The target is the GAF domain of the cGMP-specific 3',5'-cyclic phosphodiesterase from Drosophila erecta.

Target sequence: DIDVLCHKILVNVGLLTHADRGSLFLAKGTPTNKYLVAKLFDVTQKTALKDAVTRASAEEIIIPFGIGIAGMVAQTKQMINIKEAYKDARFNCEIDLKTGYKTNAILCMPICNYEGDIIGVAQIINKTNGGCFKGCMEFDEHDVEIFRRYLTFCGIGI

Starting nanobody, numbered sequentially along the chain: QVQLVESGGALVQPGGSLRLSCAASGFTIRDYSVRWYRQAPGKEREWVAAIASRGTPSTYEDSVKGRFTISRDDARNTVYLQMNSLKPEDTAVYYCAANGGYFRRRIDGNEENVHWGQGTQVTVSS

Backbone model:
Amino acid sequence: DIDVLCHKILVNVGLLTHADRGSLFLAKGTPTNKYLVAKLFDVTQKTALKDAVTRASAEEIIIPFGIGIAGMVAQTKQMINIKEAYKDARFNCEIDLKTGYKTNAILCMPICNYEGDIIGVAQIINKTNGGCFKGCMEFDEHDVEIFRRYLTFCGIGI
Amino acid sequence: QVQLVESGGALVQPGGSLRLSCAASGFTIRDYSVRWYRQAPGKEREWVAAIASRGTPSTYEDSVKGRFTISRDDARNTVYLQMNSLKPEDTAVYYCAANGGYFRRRIDGNEENVHWGQGTQVTVSS
Repeated sequence: DIDVLCHKILVNVGLLTHADRGSLFLAKGTPTNKYLVAKLFDVTQKTALKDAVTRASAEEIIIPFGIGIAGMVAQTKQMINIKEAYKDARFNCEIDLKTGYKTNAILCMPICNYEGDIIGVAQIINKTNGGCFKGCMEFDEHDVEIFRRYLTFCGIGI
Repeated sequence: QVQLVESGGALVQPGGSLRLSCAASGFTIRDYSVRWYRQAPGKEREWVAAIASRGTPSTYEDSVKGRFTISRDDARNTVYLQMNSLKPEDTAVYYCAANGGYFRRRIDGNEENVHWGQGTQVTVSS
């Protein structure tokens, strides 16, 4: 149920922002040992829900708070929007190396509950050309607003 | 004390080769992915090469593909950058950076998000 909602949100955000793929992580752990666990991983507009959930489970992706882009967003509750991931040393390239995928742009946002507590993080990666030949290679303020609004629905369902 | 130290930078002629080392102390480099960066005077820092934790998968910036090779020797707690067919454009201070945290790993690390070295100068000129 919640997986269906979040999957649809990632697909739609991807279409509207021209992102190549997206992922959603849930916050877990104790107050002294917090981490993110992948819930949906590498969702593209062609990715079935079952594949995204299976991929997340098979990889067992665990990201400590403060580590990588997603971990930093979870720790600070501040979004991160970067266009050249490899230039940013906070970016963890482990998954790219494992899969052969090259991440360039990342827009990553926290998901918080009513009290402001972190409950998850979502990210979309790589701006595709969506009909623009000038290389719209980064997520702009319009993309940020779209992503923020859609993540509100995920936060309600979590 | 957690530390990364680069070494091996030197003055070399065009077409020459050089091997840089990035030695870790105070933490286990095996558990980290490592990237090399470089920064020429007056230029933005740029990424050069990356190698995965616990393995050999690696990737390179287009301008160095086929000339540079990143590798790791986890027994010596060291990552290397072998630079061949050097060009004047490769002149820069080279830095290594290690990202803590691994997918599928223990979460109780007390490491900083990124450990940086102080850099080593590579100069390619006649």

All structures and effects described here come from computation, not from experiment.

The first mutant carries F103Y in CDR3, where the binder's phenylalanine rests against target Ile61 and Glu94. It is predicted to bind more tightly than the starting design and becomes the incumbent, the design on which further mutations are made. Tyr103 has no lasting contact with the target, and binder Val114 loses touch with target Ala89, so the contacts do not explain the gain.

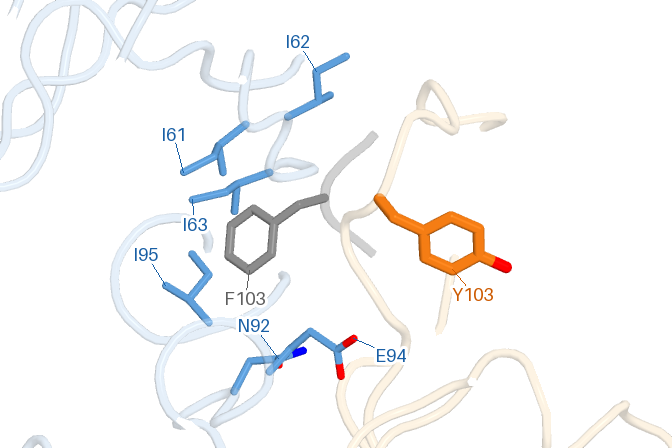
F103Y, with the old side chain in gray, the new one in orange and target residues, including Ile61, Ile62 and Glu94, in blue. Each close-up shows one of several predicted models, with close polar atoms joined by dashes; only those that persist from model to model count as bonds in the text.

E112W replaces a CDR3 glutamate that only grazes target Ile67. The mutation is expected to reduce affinity and is dropped. The tryptophan lies against target Ile62 and Pro64, but binder Arg35 and Asn99 lose their hydrogen bonds to the target backbone at Asp88 and Ala89, respectively. Making room for the large ring may cost more in established bonds than it returns in new contact.

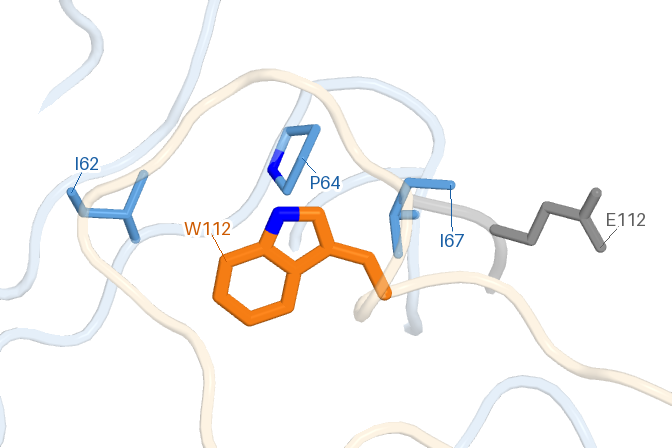
E112W near target Ile62, Pro64 and Ile67, with the old binder overlaid on the new pose.

In CDR2, T59F puts an aromatic ring in place of a threonine that touches target Tyr86 and Leu97. Predicted affinity is about the same, so the incumbent stays. Phe59 keeps both partners and also reaches target Asp96, Gly100, Tyr101 and Lys102. There seems to be room for a ring here, but little reward for covering more surface.

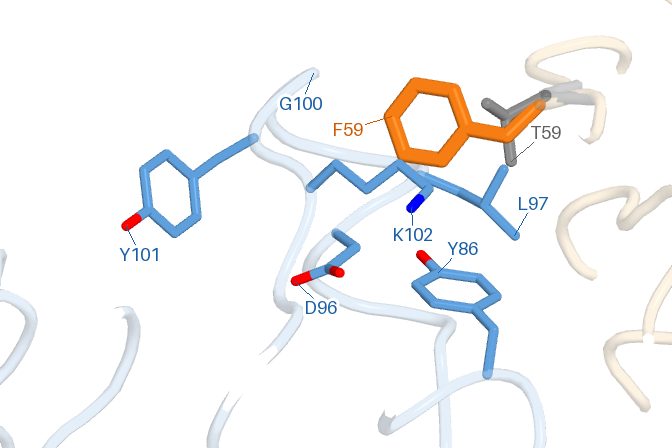
T59F with target Tyr86, Asp96, Leu97 and Gly100 through Lys102.

T59Y changes the same threonine, next to target Tyr86 and Leu97, to tyrosine. This mutant is expected to bind about as well as the incumbent and is not kept. The tyrosine meets the same residues as phenylalanine did and adds hydrogen bonds to the backbone of target Asp96, Gly100 and Tyr101. These may merely replace bonds to water, leaving little net benefit.

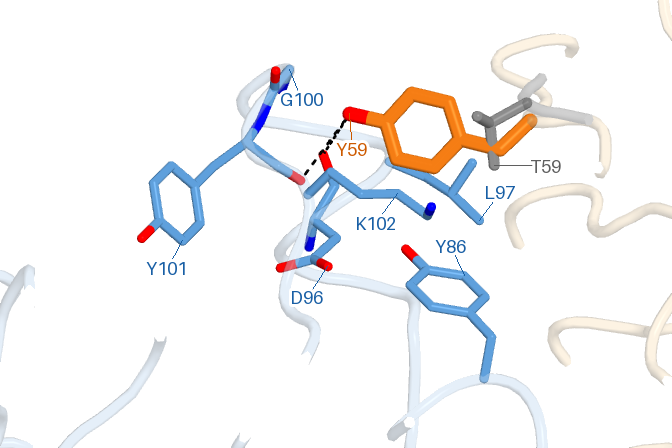
T59Y beside target Tyr86, Asp96, Leu97, Gly100, Tyr101 and Lys102.

Binder Ala50, also in CDR2, sits against target Leu97, and A50F adds a phenyl ring to its methyl group. The result is expected to be a much weaker binder, and alanine is retained. No reliable bound arrangement emerges, so there are no new contacts to interpret. A plausible reason is that the space between the proteins is too tight here for a ring.

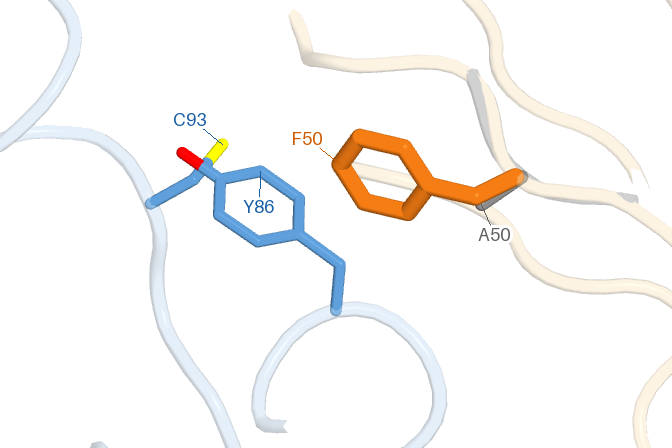
A50F near target Tyr86 and Cys93, with the old binder superimposed on the new pose.

R106P exchanges a CDR3 arginine that both leans on and hydrogen-bonds to target Tyr35. The mutant is predicted to bind more weakly and is set aside. Proline touches target Tyr35, Ile62 and Pro64, and its backbone bonds to target Asn33, but the hydrogen bond to Tyr35 is gone. That loss, or the restriction proline places on the loop, may outweigh the additions.

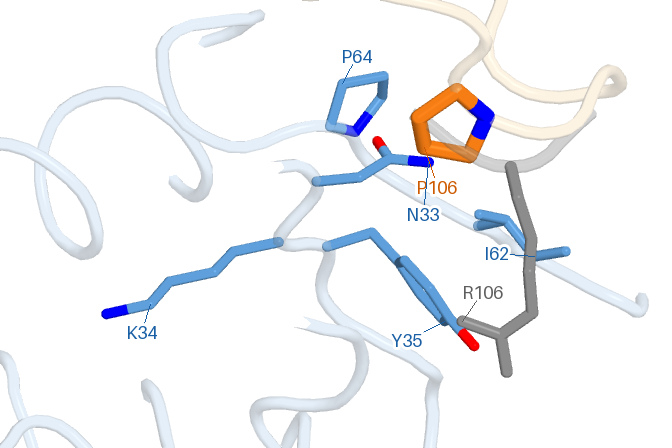
R106P with target Asn33, Tyr35, Ile62 and Pro64, the old binder overlaid on the new pose.

Back in CDR2, P57Y alters a proline in contact with target Leu97. This is expected to reduce affinity sharply, so Pro57 remains. The mutant cannot be placed on the target with confidence. Proline may hold CDR2 in a shape that fits against the target, or tyrosine may simply be too large.

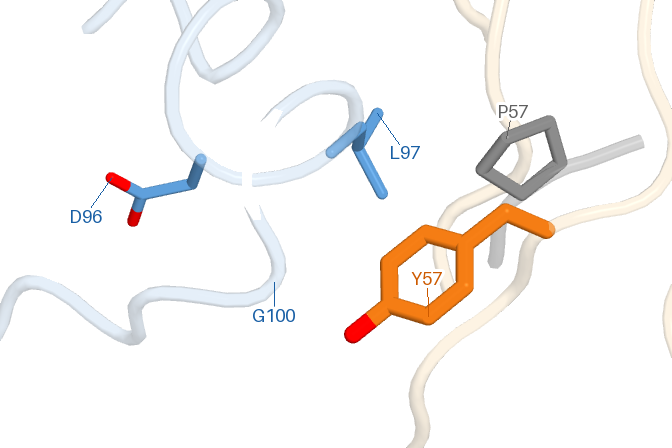
P57Y alongside target Asp96, Leu97 and Gly100.

G109P changes a CDR3 glycine that has no consistent contact with the target. The mutation is expected to enhance affinity, and it joins F103Y in the new incumbent. Pro109 has no steady partner either, but binder Ile107 now meets target Asn33, binder Glu111 meets target Ile67, and binder Val114 regains target Ala89. Because proline allows far fewer backbone shapes than glycine, it probably helps indirectly, by steadying the loop in a useful conformation.

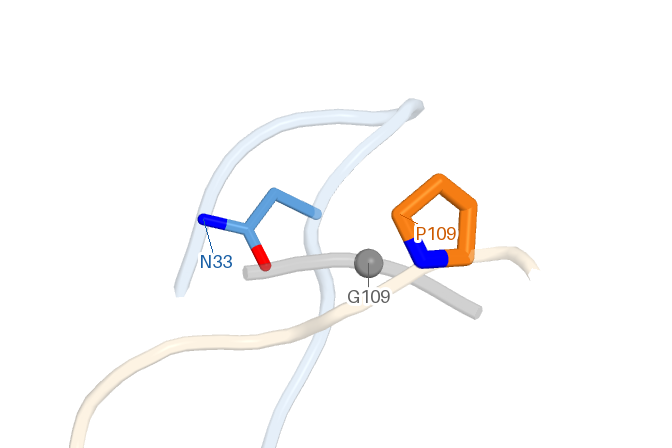
G109P shown with target Asn33.

G101V gives a branched side chain to a CDR3 glycine that lightly brushes target Asn92. Expected affinity is essentially unchanged, and the incumbent keeps its glycine. Valine only skims target Glu94, while nearby binder Tyr102 gains contact with target Ile67 and binder Tyr103 forms a backbone-to-backbone hydrogen bond with target Ile62. The loop appears to accommodate valine, though the contacts do not show why these additions bring no benefit.

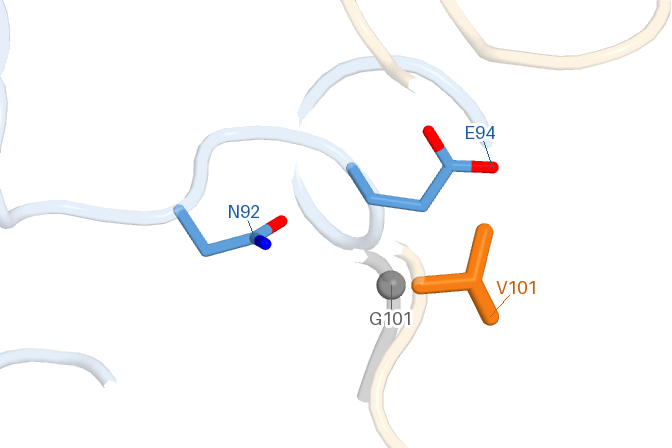
G101V with target Asn92 and Glu94.

The next mutant combines S33T in CDR1 with Y103G in CDR3. Binder Ser33 makes only faint contact with target Asn92, Cys93 and Glu94, and binder Tyr103 is just as loosely associated with target Glu59 through Ile62, Glu94 and Ile95. The double mutant is expected to be a stronger binder and takes over as the incumbent, with Pro109 still in place.

Thr33 now hydrogen-bonds to target Glu94, and the backbone of Gly103 pairs with that of target Ile62. Binder Tyr102 picks up target Ile67 and the backbone of binder Arg105 bonds to target Asn33, although some contacts that arrived with Pro109 disappear. Glycine may let the loop lie closer to the target strand, and threonine's branch may orient its hydroxyl better than serine can. Since the mutations come together, neither can be given the credit alone.

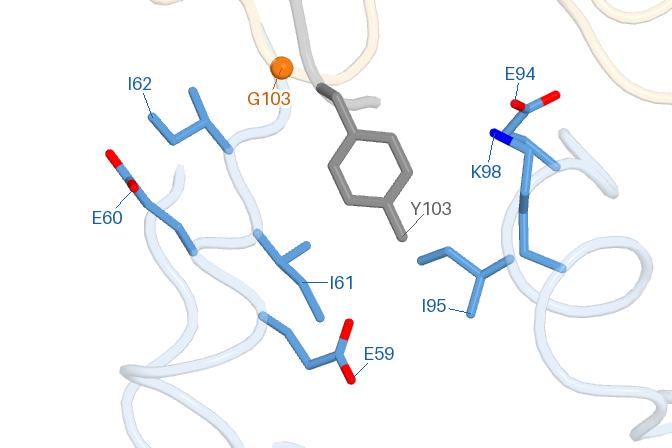
Y103G with target Glu59 through Ile62, Glu94, Ile95 and Lys98.

G101V is now made in this new background, where binder Gly101 is in marginal contact with target Pro64 and Ile67. The mutant is predicted to bind more weakly and is discarded. Valine settles against target Glu94, but binder Gly103 loses its backbone bond to target Ile62, and binder Tyr102 parts from target Ile67. Valine seems to disturb the loop's new arrangement, a reminder that a mutation's effect can depend on its neighbors.

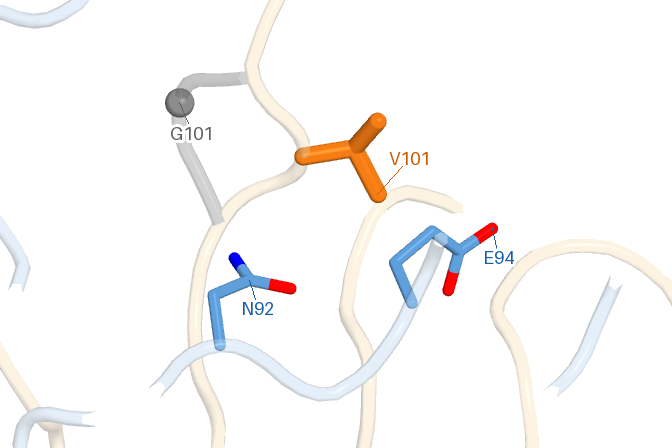
G101V near target Asn92 and Glu94, with the old binder laid over the new pose.

A50I places isoleucine at the CDR2 alanine, which in this incumbent just reaches target Cys93 and Leu97. Binding is predicted to be far weaker, and the incumbent stands. As with phenylalanine, no trustworthy model of the complex results. That a ring and a branched aliphatic chain fare alike suggests that size is the problem.

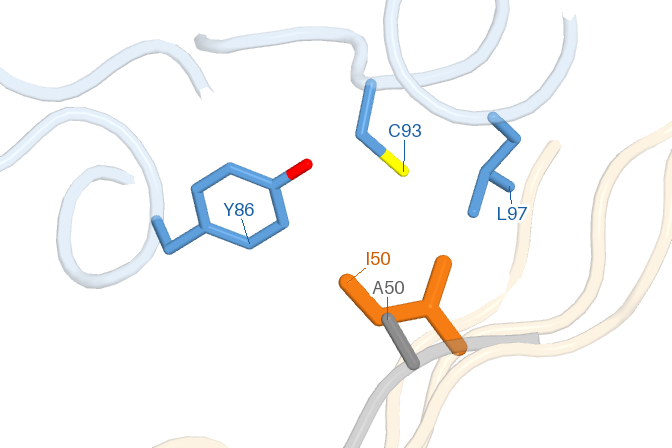
A50I with target Tyr86, Cys93 and Leu97.

Y102P replaces the CDR3 tyrosine that nestles among target Ile63, Ile67, Asn92 and Ile95. This mutant is expected to be a far weaker binder and is not carried forward. Proline holds none of those contacts, and binder Arg35 also loses its bond to the backbone of target Asp88. The mutation probably both uncovers a largely hydrophobic patch and distorts the loop.

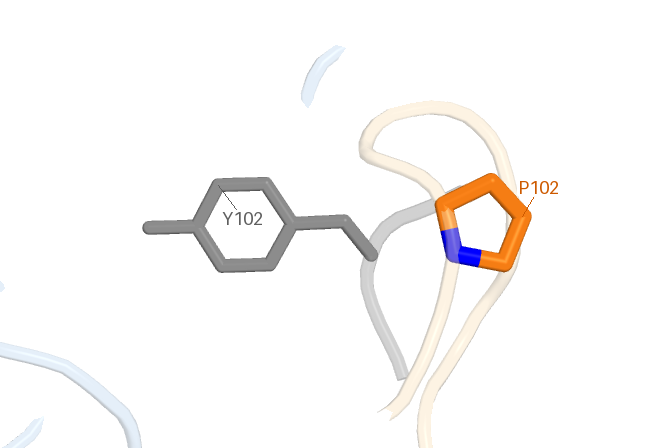
Y102P, with the old binder overlaid on the new pose and no target residue near enough to draw.

Y102S swaps the same tyrosine, with its contacts to target Ile63, Ile67, Asn92 and Ile95, for serine. The change is expected to reduce affinity, so Tyr102 stays. Serine makes only glancing contact with the patch, and binder Arg105 loses its hold on target Asn33 and Tyr35. Both replacements point to the value of the ring, and serine's smaller penalty may reflect its milder effect on the backbone.

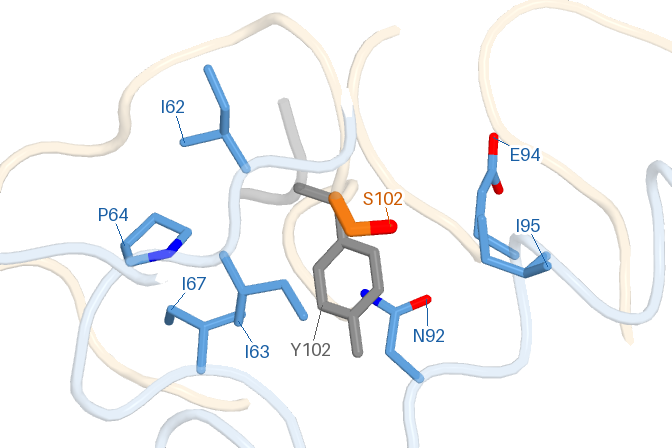
Y102S among target residues including Ile63, Ile67, Asn92 and Ile95.

The best design overall differs from the start by S33T, F103G (by way of tyrosine) and G109P. It is predicted to bind much more tightly than the starting nanobody, and its interface is modelled with confidence.

Final sequence: QVQLVESGGALVQPGGSLRLSCAASGFTIRDYTVRWYRQAPGKEREWVAAIASRGTPSTYEDSVKGRFTISRDDARNTVYLQMNSLKPEDTAVYYCAANGGYGRRRIDPNEENVHWGQGTQVTVSS

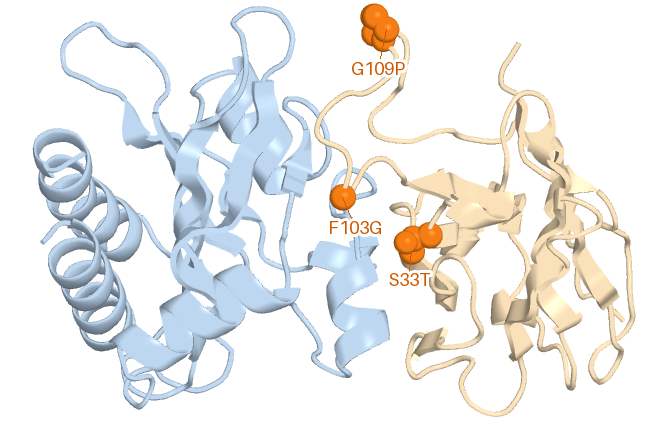
The whole final complex, with the target in pale blue, the binder in pale orange and the changes S33T, F103G and G109P marked by orange spheres.

The predictions favor a binder that keeps its hold on the target stretch from Tyr86 to Phe91. Binder Arg35, Tyr37 and Asn99 supply hydrogen bonds to the backbone there, and acidic binder Glu44 forms a salt bridge with target Lys87. The binder's hydrophobic Trp47 covers target Tyr86, while its Val114 and Trp116 cover target Ala89. Nearby, the small hydroxyl side chains of binder Thr33 and Ser53 suit target Glu94. These roles are read from the modelled contacts, as none of these positions is mutated on its own.

In CDR2, facing target Leu97, the predictions favor a small residue at binder position 50 and proline over tyrosine at 57. Position 59 tolerates aromatic rings without gaining from them.

In CDR3, they favor tyrosine at 102 against the target's isoleucine patch, glycines on either side in the Thr33 background, a backbone bond to target Ile62, and proline at 109. They argue against proline at binder positions 102 and 106, tryptophan at 112 and, more generally, added bulk that wins new contacts at the expense of existing hydrogen bonds.